The target was the phosphocarrier protein HPr, from the Terrabacteria group.

Target sequence: MPEARVILKNPSGLHARPAAVFVQAANGFTADIILQRDGKEANGKSILAVMGLGAKCGTELVIRAEGEDADQALVTLVELVQAGLGEAS

Starting antibody Fv, numbered sequentially along each chain: VH: EVQLVQSGAEVKKPGSSVKVSCKASGGTFRDLYVSWVRQAPGQGLEWMGGIATTTGTANYAQKFQGRVTITADESTSTAYMELSSLRSEDTAVYYCARSYEFSSTLSISWGQGTLVTVSS VL: NFMLTQPHSVSESPGKTVTISCTRSSGDIGLVFVYWYQQRPGSAPTTVIYRNDERPSGVPDRFSGSIDSSSNSASLTISGLKTEDEADYYCQSREPVKLIYVFGGGTKLTVL

Backbone model:
Amino acid sequence: MPEARVILKNPSGLHARPAAVFVQAANGFTADIILQRDGKEANGKSILAVMGLGAKCGTELVIRAEGEDADQALVTLVELVQAGLGEAS
Amino acid sequence: EVQLVQSGAEVKKPGSSVKVSCKASGGTFRDLYVSWVRQAPGQGLEWMGGIATTTGTANYAQKFQGRVTITADESTSTAYMELSSLRSEDTAVYYCARSYEFSSTLSISWGQGTLVTVSS
Amino acid sequence: NFMLTQPHSVSESPGKTVTISCTRSSGDIGLVFVYWYQQRPGSAPTTVIYRNDERPSGVPDRFSGSIDSSSNSASLTISGLKTEDEADYYCQSREPVKLIYVFGGGTKLTVL
Repeated sequence: MPEARVILKNPSGLHARPAAVFVQAANGFTADIILQRDGKEANGKSILAVMGLGAKCGTELVIRAEGEDADQALVTLVELVQAGLGEAS
Repeated sequence: EVQLVQSGAEVKKPGSSVKVSCKASGGTFRDLYVSWVRQAPGQGLEWMGGIATTTGTANYAQKFQGRVTITADESTSTAYMELSSLRSEDTAVYYCARSYEFSSTLSISWGQGTLVTVSS
Repeated sequence: NFMLTQPHSVSESPGKTVTISCTRSSGDIGLVFVYWYQQRPGSAPTTVIYRNDERPSGVPDRFSGSIDSSSNSASLTISGLKTEDEADYYCQSREPVKLIYVFGGGTKLTVL
């Protein structure tokens, strides 16, 4: 299962609009998307699950993807996080 | 540091195909994304497609879908771009460029370029 | 699909500062990274800015990049211009979901 590690750099982390940006992008792929933080898992396509991770600025996430477009999903989601999920820092 | 060395210049007739190679040296051929970018004389850069070397998964610009095939051979650390049904407007310098597989950057380094001339 | 629009050419005197713009036609330019490439005549491109504002090793600090969300644009700024900076400059970005990369049309910088 392809995976990538990334650190949240935006002030809000995975809350509010940044979380919505992540979830909207994840839903553009057919692959299953799983986020992991300190042993917690979340369905990356569920806004409630993603926000429930409680991931803040500086938190390391593991993004896992499985499916035909898993590589494209990882590239996209990692870049969105690294670019700040639409939030100025 | 990974260096990219491309195959030599080619002269082709309309309707034929060309296959350009891009060999990586000085590092691992894993966890790379290898893109192909072309530049017609006097024109700008145009992304054609790329391939993730770990999975062998290729993706293409819509303009070239159906005419371009991008492959990678891990055993020789070489990526290939094949363009079929050549036309005179396909005359260009073809570059390979590499980045890390899960990175947005198109290029950390570029090959030297391969001139493909299509003339009748 | 989106386009990145650059001025066709810019010119400026040695020692001065030039800014090259790169305007994204649709989608928020800040969602994904912008990259800048320099291409001298007869040479392959080289990367001068990645991830909006980071310089690769060996690129002088007089090269800088920035993003302006209000104009949906990126800029490459070159201060202390040298004649060796005369080149074509391309911005590049991608679609936020699909793995599709787009170059700007390119800007010819002349150092007079």

All structures and binding outcomes described here were predicted by computer, and none was measured.

The first variant carried VL V32T, in CDR-L1, where the valine rested against target E79. It underperformed the starting sequence in silico and was set aside. No reliable binding position emerged, so its contacts could not be read. Threonine is about the size of valine but trades a methyl for a hydroxyl, which suggests that added polarity was unwelcome here.

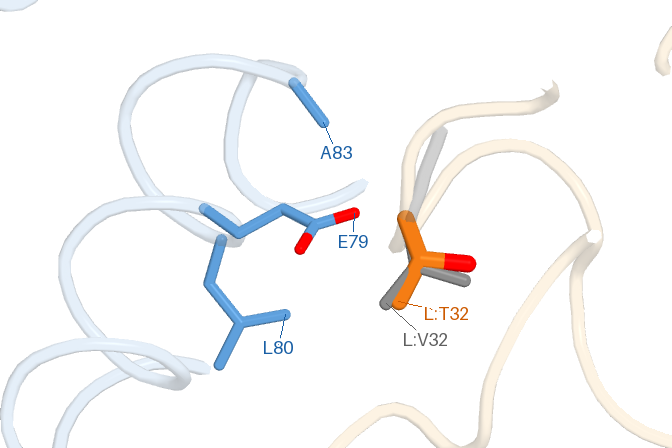
VL V32T beside target E79, L80 and A83, with the old side chain in gray, the new one in orange and target residues in blue. Throughout, dashed lines are the polar contacts of just the one model drawn; the text goes by what most predictions agree on, which may be fewer bonds.

VL V32F replaced the same valine, still lying against target E79, with an aromatic residue. The modelled interface improved greatly, and this variant became the parent sequence. The ring spanned target T76, E79 and L80, and neighbouring VL L31 also met L80, although VL V97 lost a backbone hydrogen bond to T76. The larger nonpolar side chain probably covered helix surface that valine could not reach.

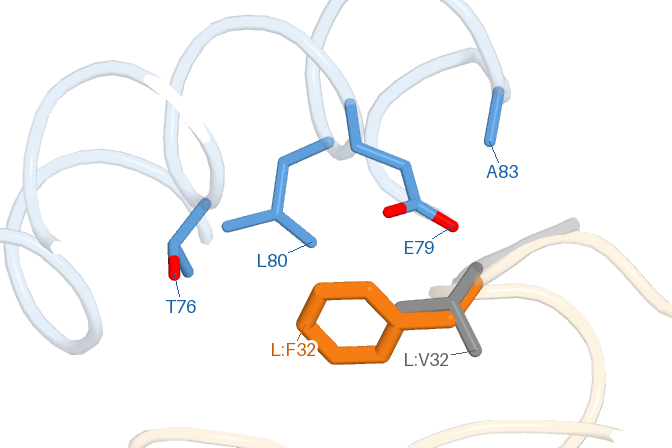
VL V32F with target T76, E79, L80 and A83.

In CDR-H2, VH T55V changed a threonine that only grazed target D71. This variant underperformed the parent sequence in silico and was dropped. Valine sat more firmly against D71, so the contacts alone did not explain the result.

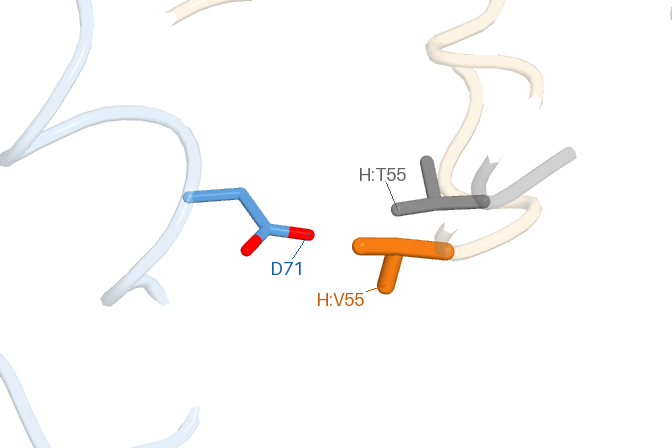
VH T55V next to target D71.

VL L31N + VL R94L altered the leucine touching target L80 and a CDR-L3 arginine, which lay against target T76, hydrogen-bonded to it and formed a salt bridge with E79. The modelled interface deteriorated sharply, and the parent sequence stood. The antibody could no longer be placed with confidence. Removing the positive charge beside E79 and making a nonpolar contact polar were both plausible causes, which this pairing could not separate.

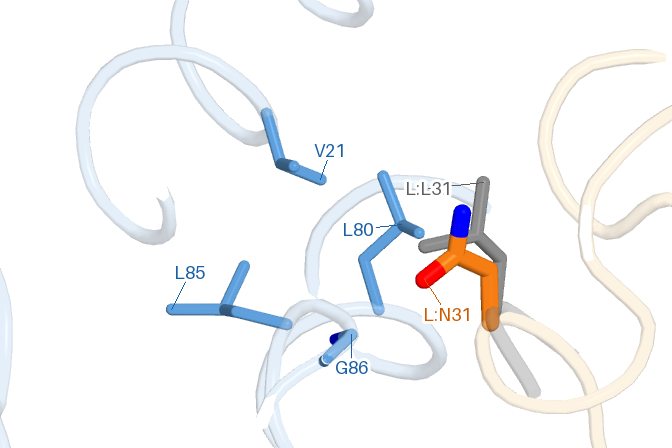
VL L31N, overlaid on the pose of the parent sequence, with target V21, L80, L85 and G86.

Next came VL F33N + VL V97N. The CDR-L1 phenylalanine lay across target E79, Q82 and A83, with a backbone hydrogen bond to E79, while the CDR-L3 valine leaned on target F29. In silico the variant underperformed by a wide margin, and neither swap was kept. Both asparagines merely brushed the former partners, and the hydrogen bond disappeared. Polar amides were probably poor substitutes for nonpolar surface at one or both sites.

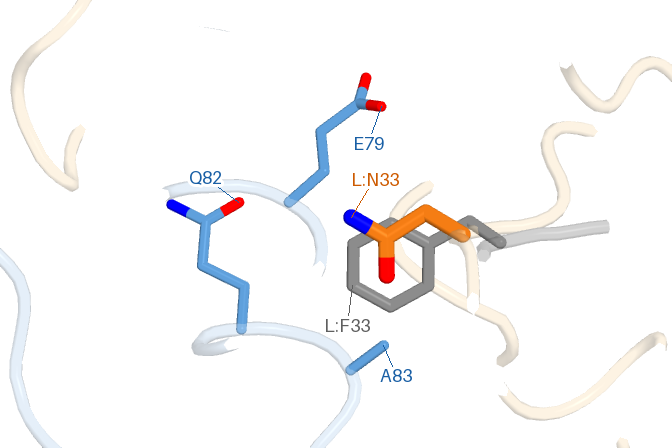
VL F33N facing target E79, Q82 and A83.

VH T55W + VL L31Y + VL F33Y enlarged the residues that, respectively, grazed target D71, touched L80 and covered E79, Q82 and A83. The result was a large deterioration of the modelled interface, leaving the parent sequence unchanged. Yet VH W55 reached target D71 and V75, and VL Y31 hydrogen-bonded to target R17 while touching V21, L80 and G86. VL Y33 kept the old contacts and added a hydrogen bond to the backbone of target Q82. These contacts did not explain the outcome, a reminder that touching more of a target need not mean fitting it better.

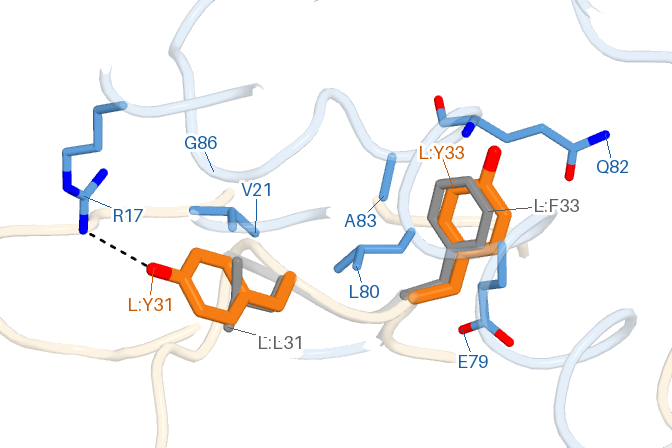
VL L31Y + VL F33Y among target R17, V21, E79, L80, Q82, A83 and G86.

VL L31V shortened the leucine that rested on target L80. It underperformed in silico, so leucine stayed. Valine still touched L80, leaving no obvious lost contact to blame. Leucine's length and shape may simply have suited the site better.

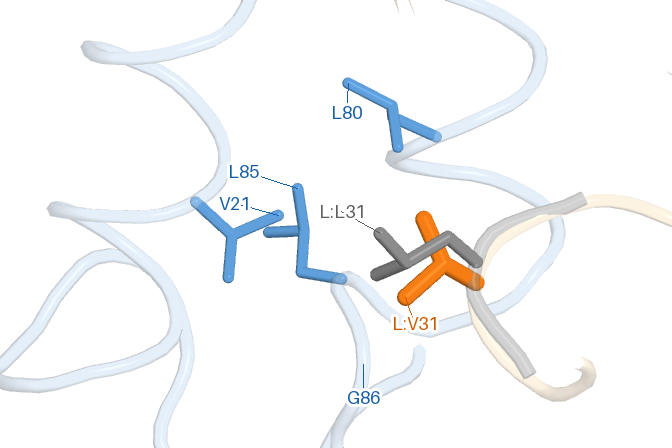
VL L31V near target V21, L80, L85 and G86.

VH T55F + VH S103I changed the threonine at the edge of target D71 and a CDR-H3 serine with no lasting target contact. The pair outperformed the parent sequence in silico and took its place. VH F55 settled against D71, whereas VH I103 still had no consistent partner. Valine and tryptophan had also met D71 in variants that lost, so that contact alone was an unlikely explanation. The particular fit of phenylalanine, or an effect of isoleucine on its loop, could have been responsible.

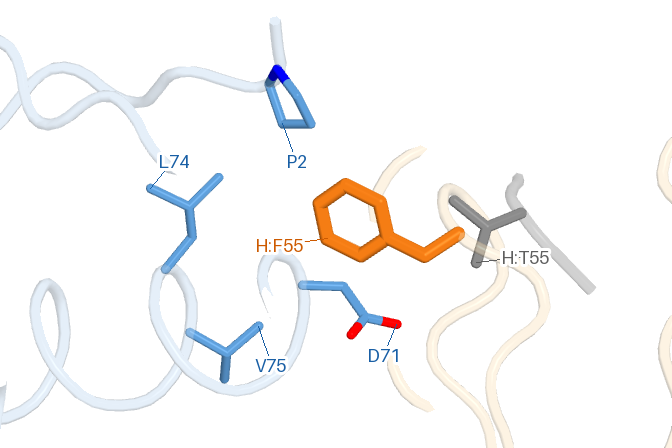
VH T55F with target P2, D71, L74 and V75.

The following variant combined VH F102I + VL F33H + VL Y101N. In the parent sequence, VH F102 in CDR-H3 had no persistent target contact, VL F33 held its place over target E79, Q82 and A83, and VL Y101 in CDR-L3 skimmed E79. The modelled interface deteriorated severely, and the swaps were discarded. No dependable complex was predicted. Changing the well-engaged VL F33 was a likely contributor, though the other rings may have supported their loops.

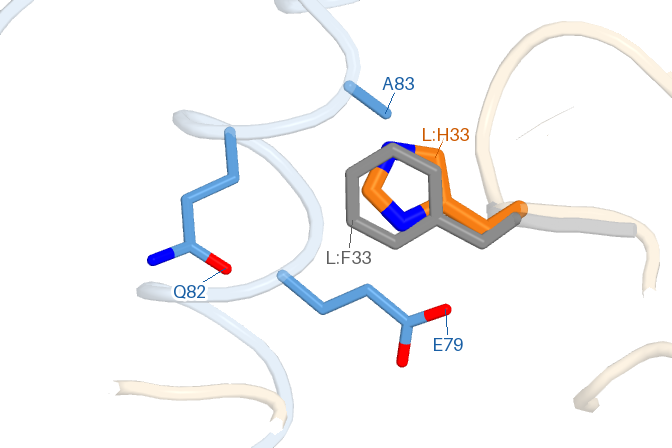
VL F33H beside target E79, Q82 and A83.

VH N59Q + VH E101L + VL G30T involved lightly engaged residues. The CDR-H2 asparagine just reached target Q72, the CDR-H3 glutamate had no regular partner, and the CDR-L1 glycine brushed target A83 and G86. The modelled interface improved, and all the swaps passed into the parent sequence. VH Q59 hydrogen-bonded to Q72, VH L101 met target V75, and VL T30 remained marginal. VH F102 also gained contact with target A4 and L74, while VH T57 left D71. Glutamine's longer reach and a nonpolar partner for V75 probably helped, but no swap was tested alone.

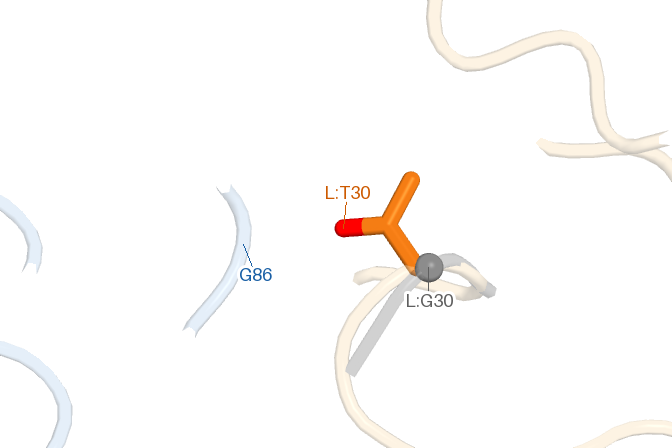
VL G30T next to target G86.

VL R94K + VL V97I made conservative changes in CDR-L3. The arginine engaged target T76 and E79, and the valine touched target F29, its backbone hydrogen bond to T76 by now restored. This variant underperformed heavily in silico and was not retained. Lysine still hydrogen-bonded to T76 but lost the close packing there and the E79 salt bridge. Isoleucine touched target G28 and F29 without the backbone bond, and VL L99 gained contact with target Q72. Charge alone may not have replaced arginine's long reach and flat guanidinium group, though the bulkier isoleucine could also have shifted the loop.

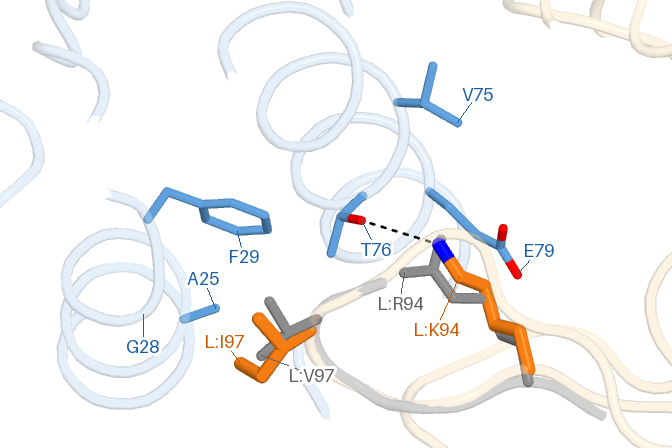
VL R94K + VL V97I with target A25, G28, F29, V75, T76 and E79.

VL F32M exchanged the ring spanning target T76, E79 and L80 for a flexible nonpolar chain. The modelled interface deteriorated, and phenylalanine was kept. Methionine reached E79 and L80 but missed T76. Together with the earlier results for valine and threonine, this suggested that the site rewarded a broad, flat shape as well as hydrophobicity.

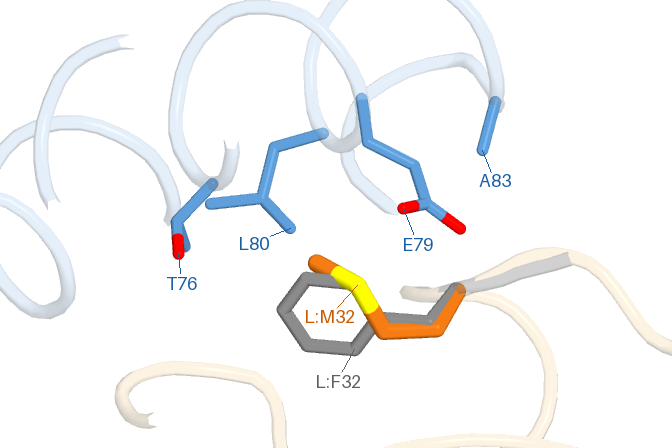
VL F32M facing target T76, E79, L80 and A83.

In VL F33I + VL R51H, the residues replaced were the phenylalanine over target E79, Q82 and A83 and a CDR-L2 arginine hydrogen-bonded to Q82. The variant greatly underperformed in silico and was set aside. Isoleucine retained only A83, and histidine made just glancing contact with target K9 and Q82. Even the unchanged VL F32 came away from target T76, E79 and L80, which suggested that the disturbance had spread along CDR-L1.

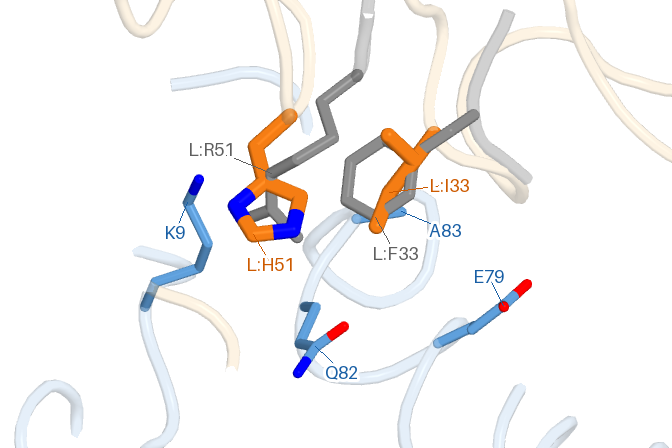
VL F33I + VL R51H near target K9, E79, Q82 and A83.

VL R94D + VL V97S + VL K98A changed the CDR-L3 arginine at target T76 and E79, the valine at target F29 and T76, and a lysine that skimmed target Q72. A steep deterioration of the modelled interface followed, so the parent sequence remained. The antibody's placement was too uncertain to assign contacts. Aspartate would be expected to repel E79, and serine offered F29 little nonpolar surface, but each swap's share was unknown.

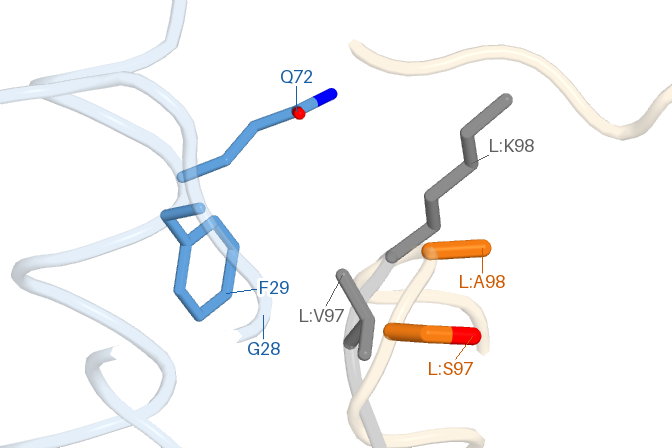
VL V97S + VL K98A with target G28, F29 and Q72.

VL F32Y + VL F33V + VL V97F altered the adjacent rings that together covered target T76, E79, L80, Q82 and A83, along with the valine beside target F29. It underperformed by a large margin in silico and was not carried forward. No trustworthy binding arrangement was predicted. A buried hydroxyl at VL 32, a missing ring at VL 33 or crowding at VL 97 could each have contributed.

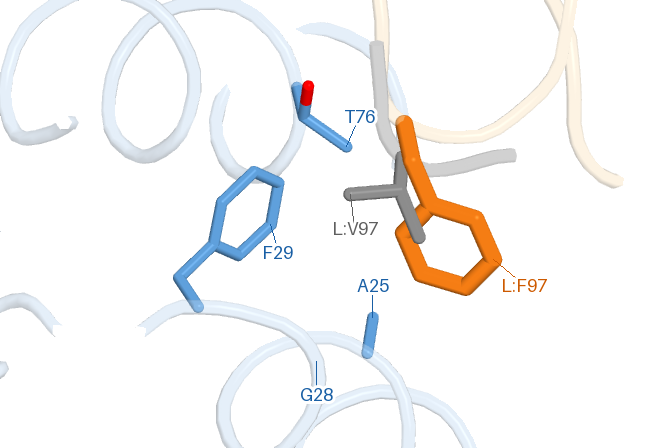
VL V97F beside target A25, G28, F29 and T76.

The best design overall carried VH T55F + VH N59Q + VH E101L + VH S103I + VL G30T + VL V32F. It far outperformed the starting sequence in silico, and its interface was predicted with confidence.

Final sequence: VH: EVQLVQSGAEVKKPGSSVKVSCKASGGTFRDLYVSWVRQAPGQGLEWMGGIATTFGTAQYAQKFQGRVTITADESTSTAYMELSSLRSEDTAVYYCARSYLFISTLSISWGQGTLVTVSS VL: NFMLTQPHSVSESPGKTVTISCTRSSGDITLFFVYWYQQRPGSAPTTVIYRNDERPSGVPDRFSGSIDSSSNSASLTISGLKTEDEADYYCQSREPVKLIYVFGGGTKLTVL

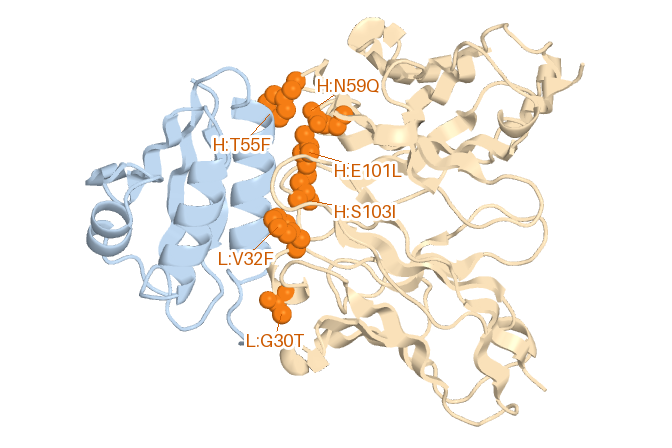
The whole final complex, with the target in pale blue, the antibody in pale orange and side chains that differ from the start as orange spheres.

Overall, the predictions favored a binder that covered the target helix from D71 to A83 with nonpolar side chains, supported by well-placed polar ones. The clearest preferences were phenylalanine at VL 32, across target T76, E79 and L80, and leucine at VL 31, against L80. Combined swaps also pointed to phenylalanine at VL 33, arginine at VL 94 for target T76 and E79, and valine at VL 97 for target F29. In the final model, VL R51 hydrogen-bonded to target Q82, VL D28 formed a salt bridge with target R17, and VL L99 touched target V75.

On VH, the favored residues were supported only in combination: F55 against target D71, Q59 hydrogen-bonded to target Q72, L101 on target V75, and F102 over target A4, L74, V75 and V78. The predictions argued against smaller or more polar side chains at VL 31 to 33 and against valine at VH 55. They also disfavored every variant that replaced VL F33, R94 or V97, even with a close chemical relative.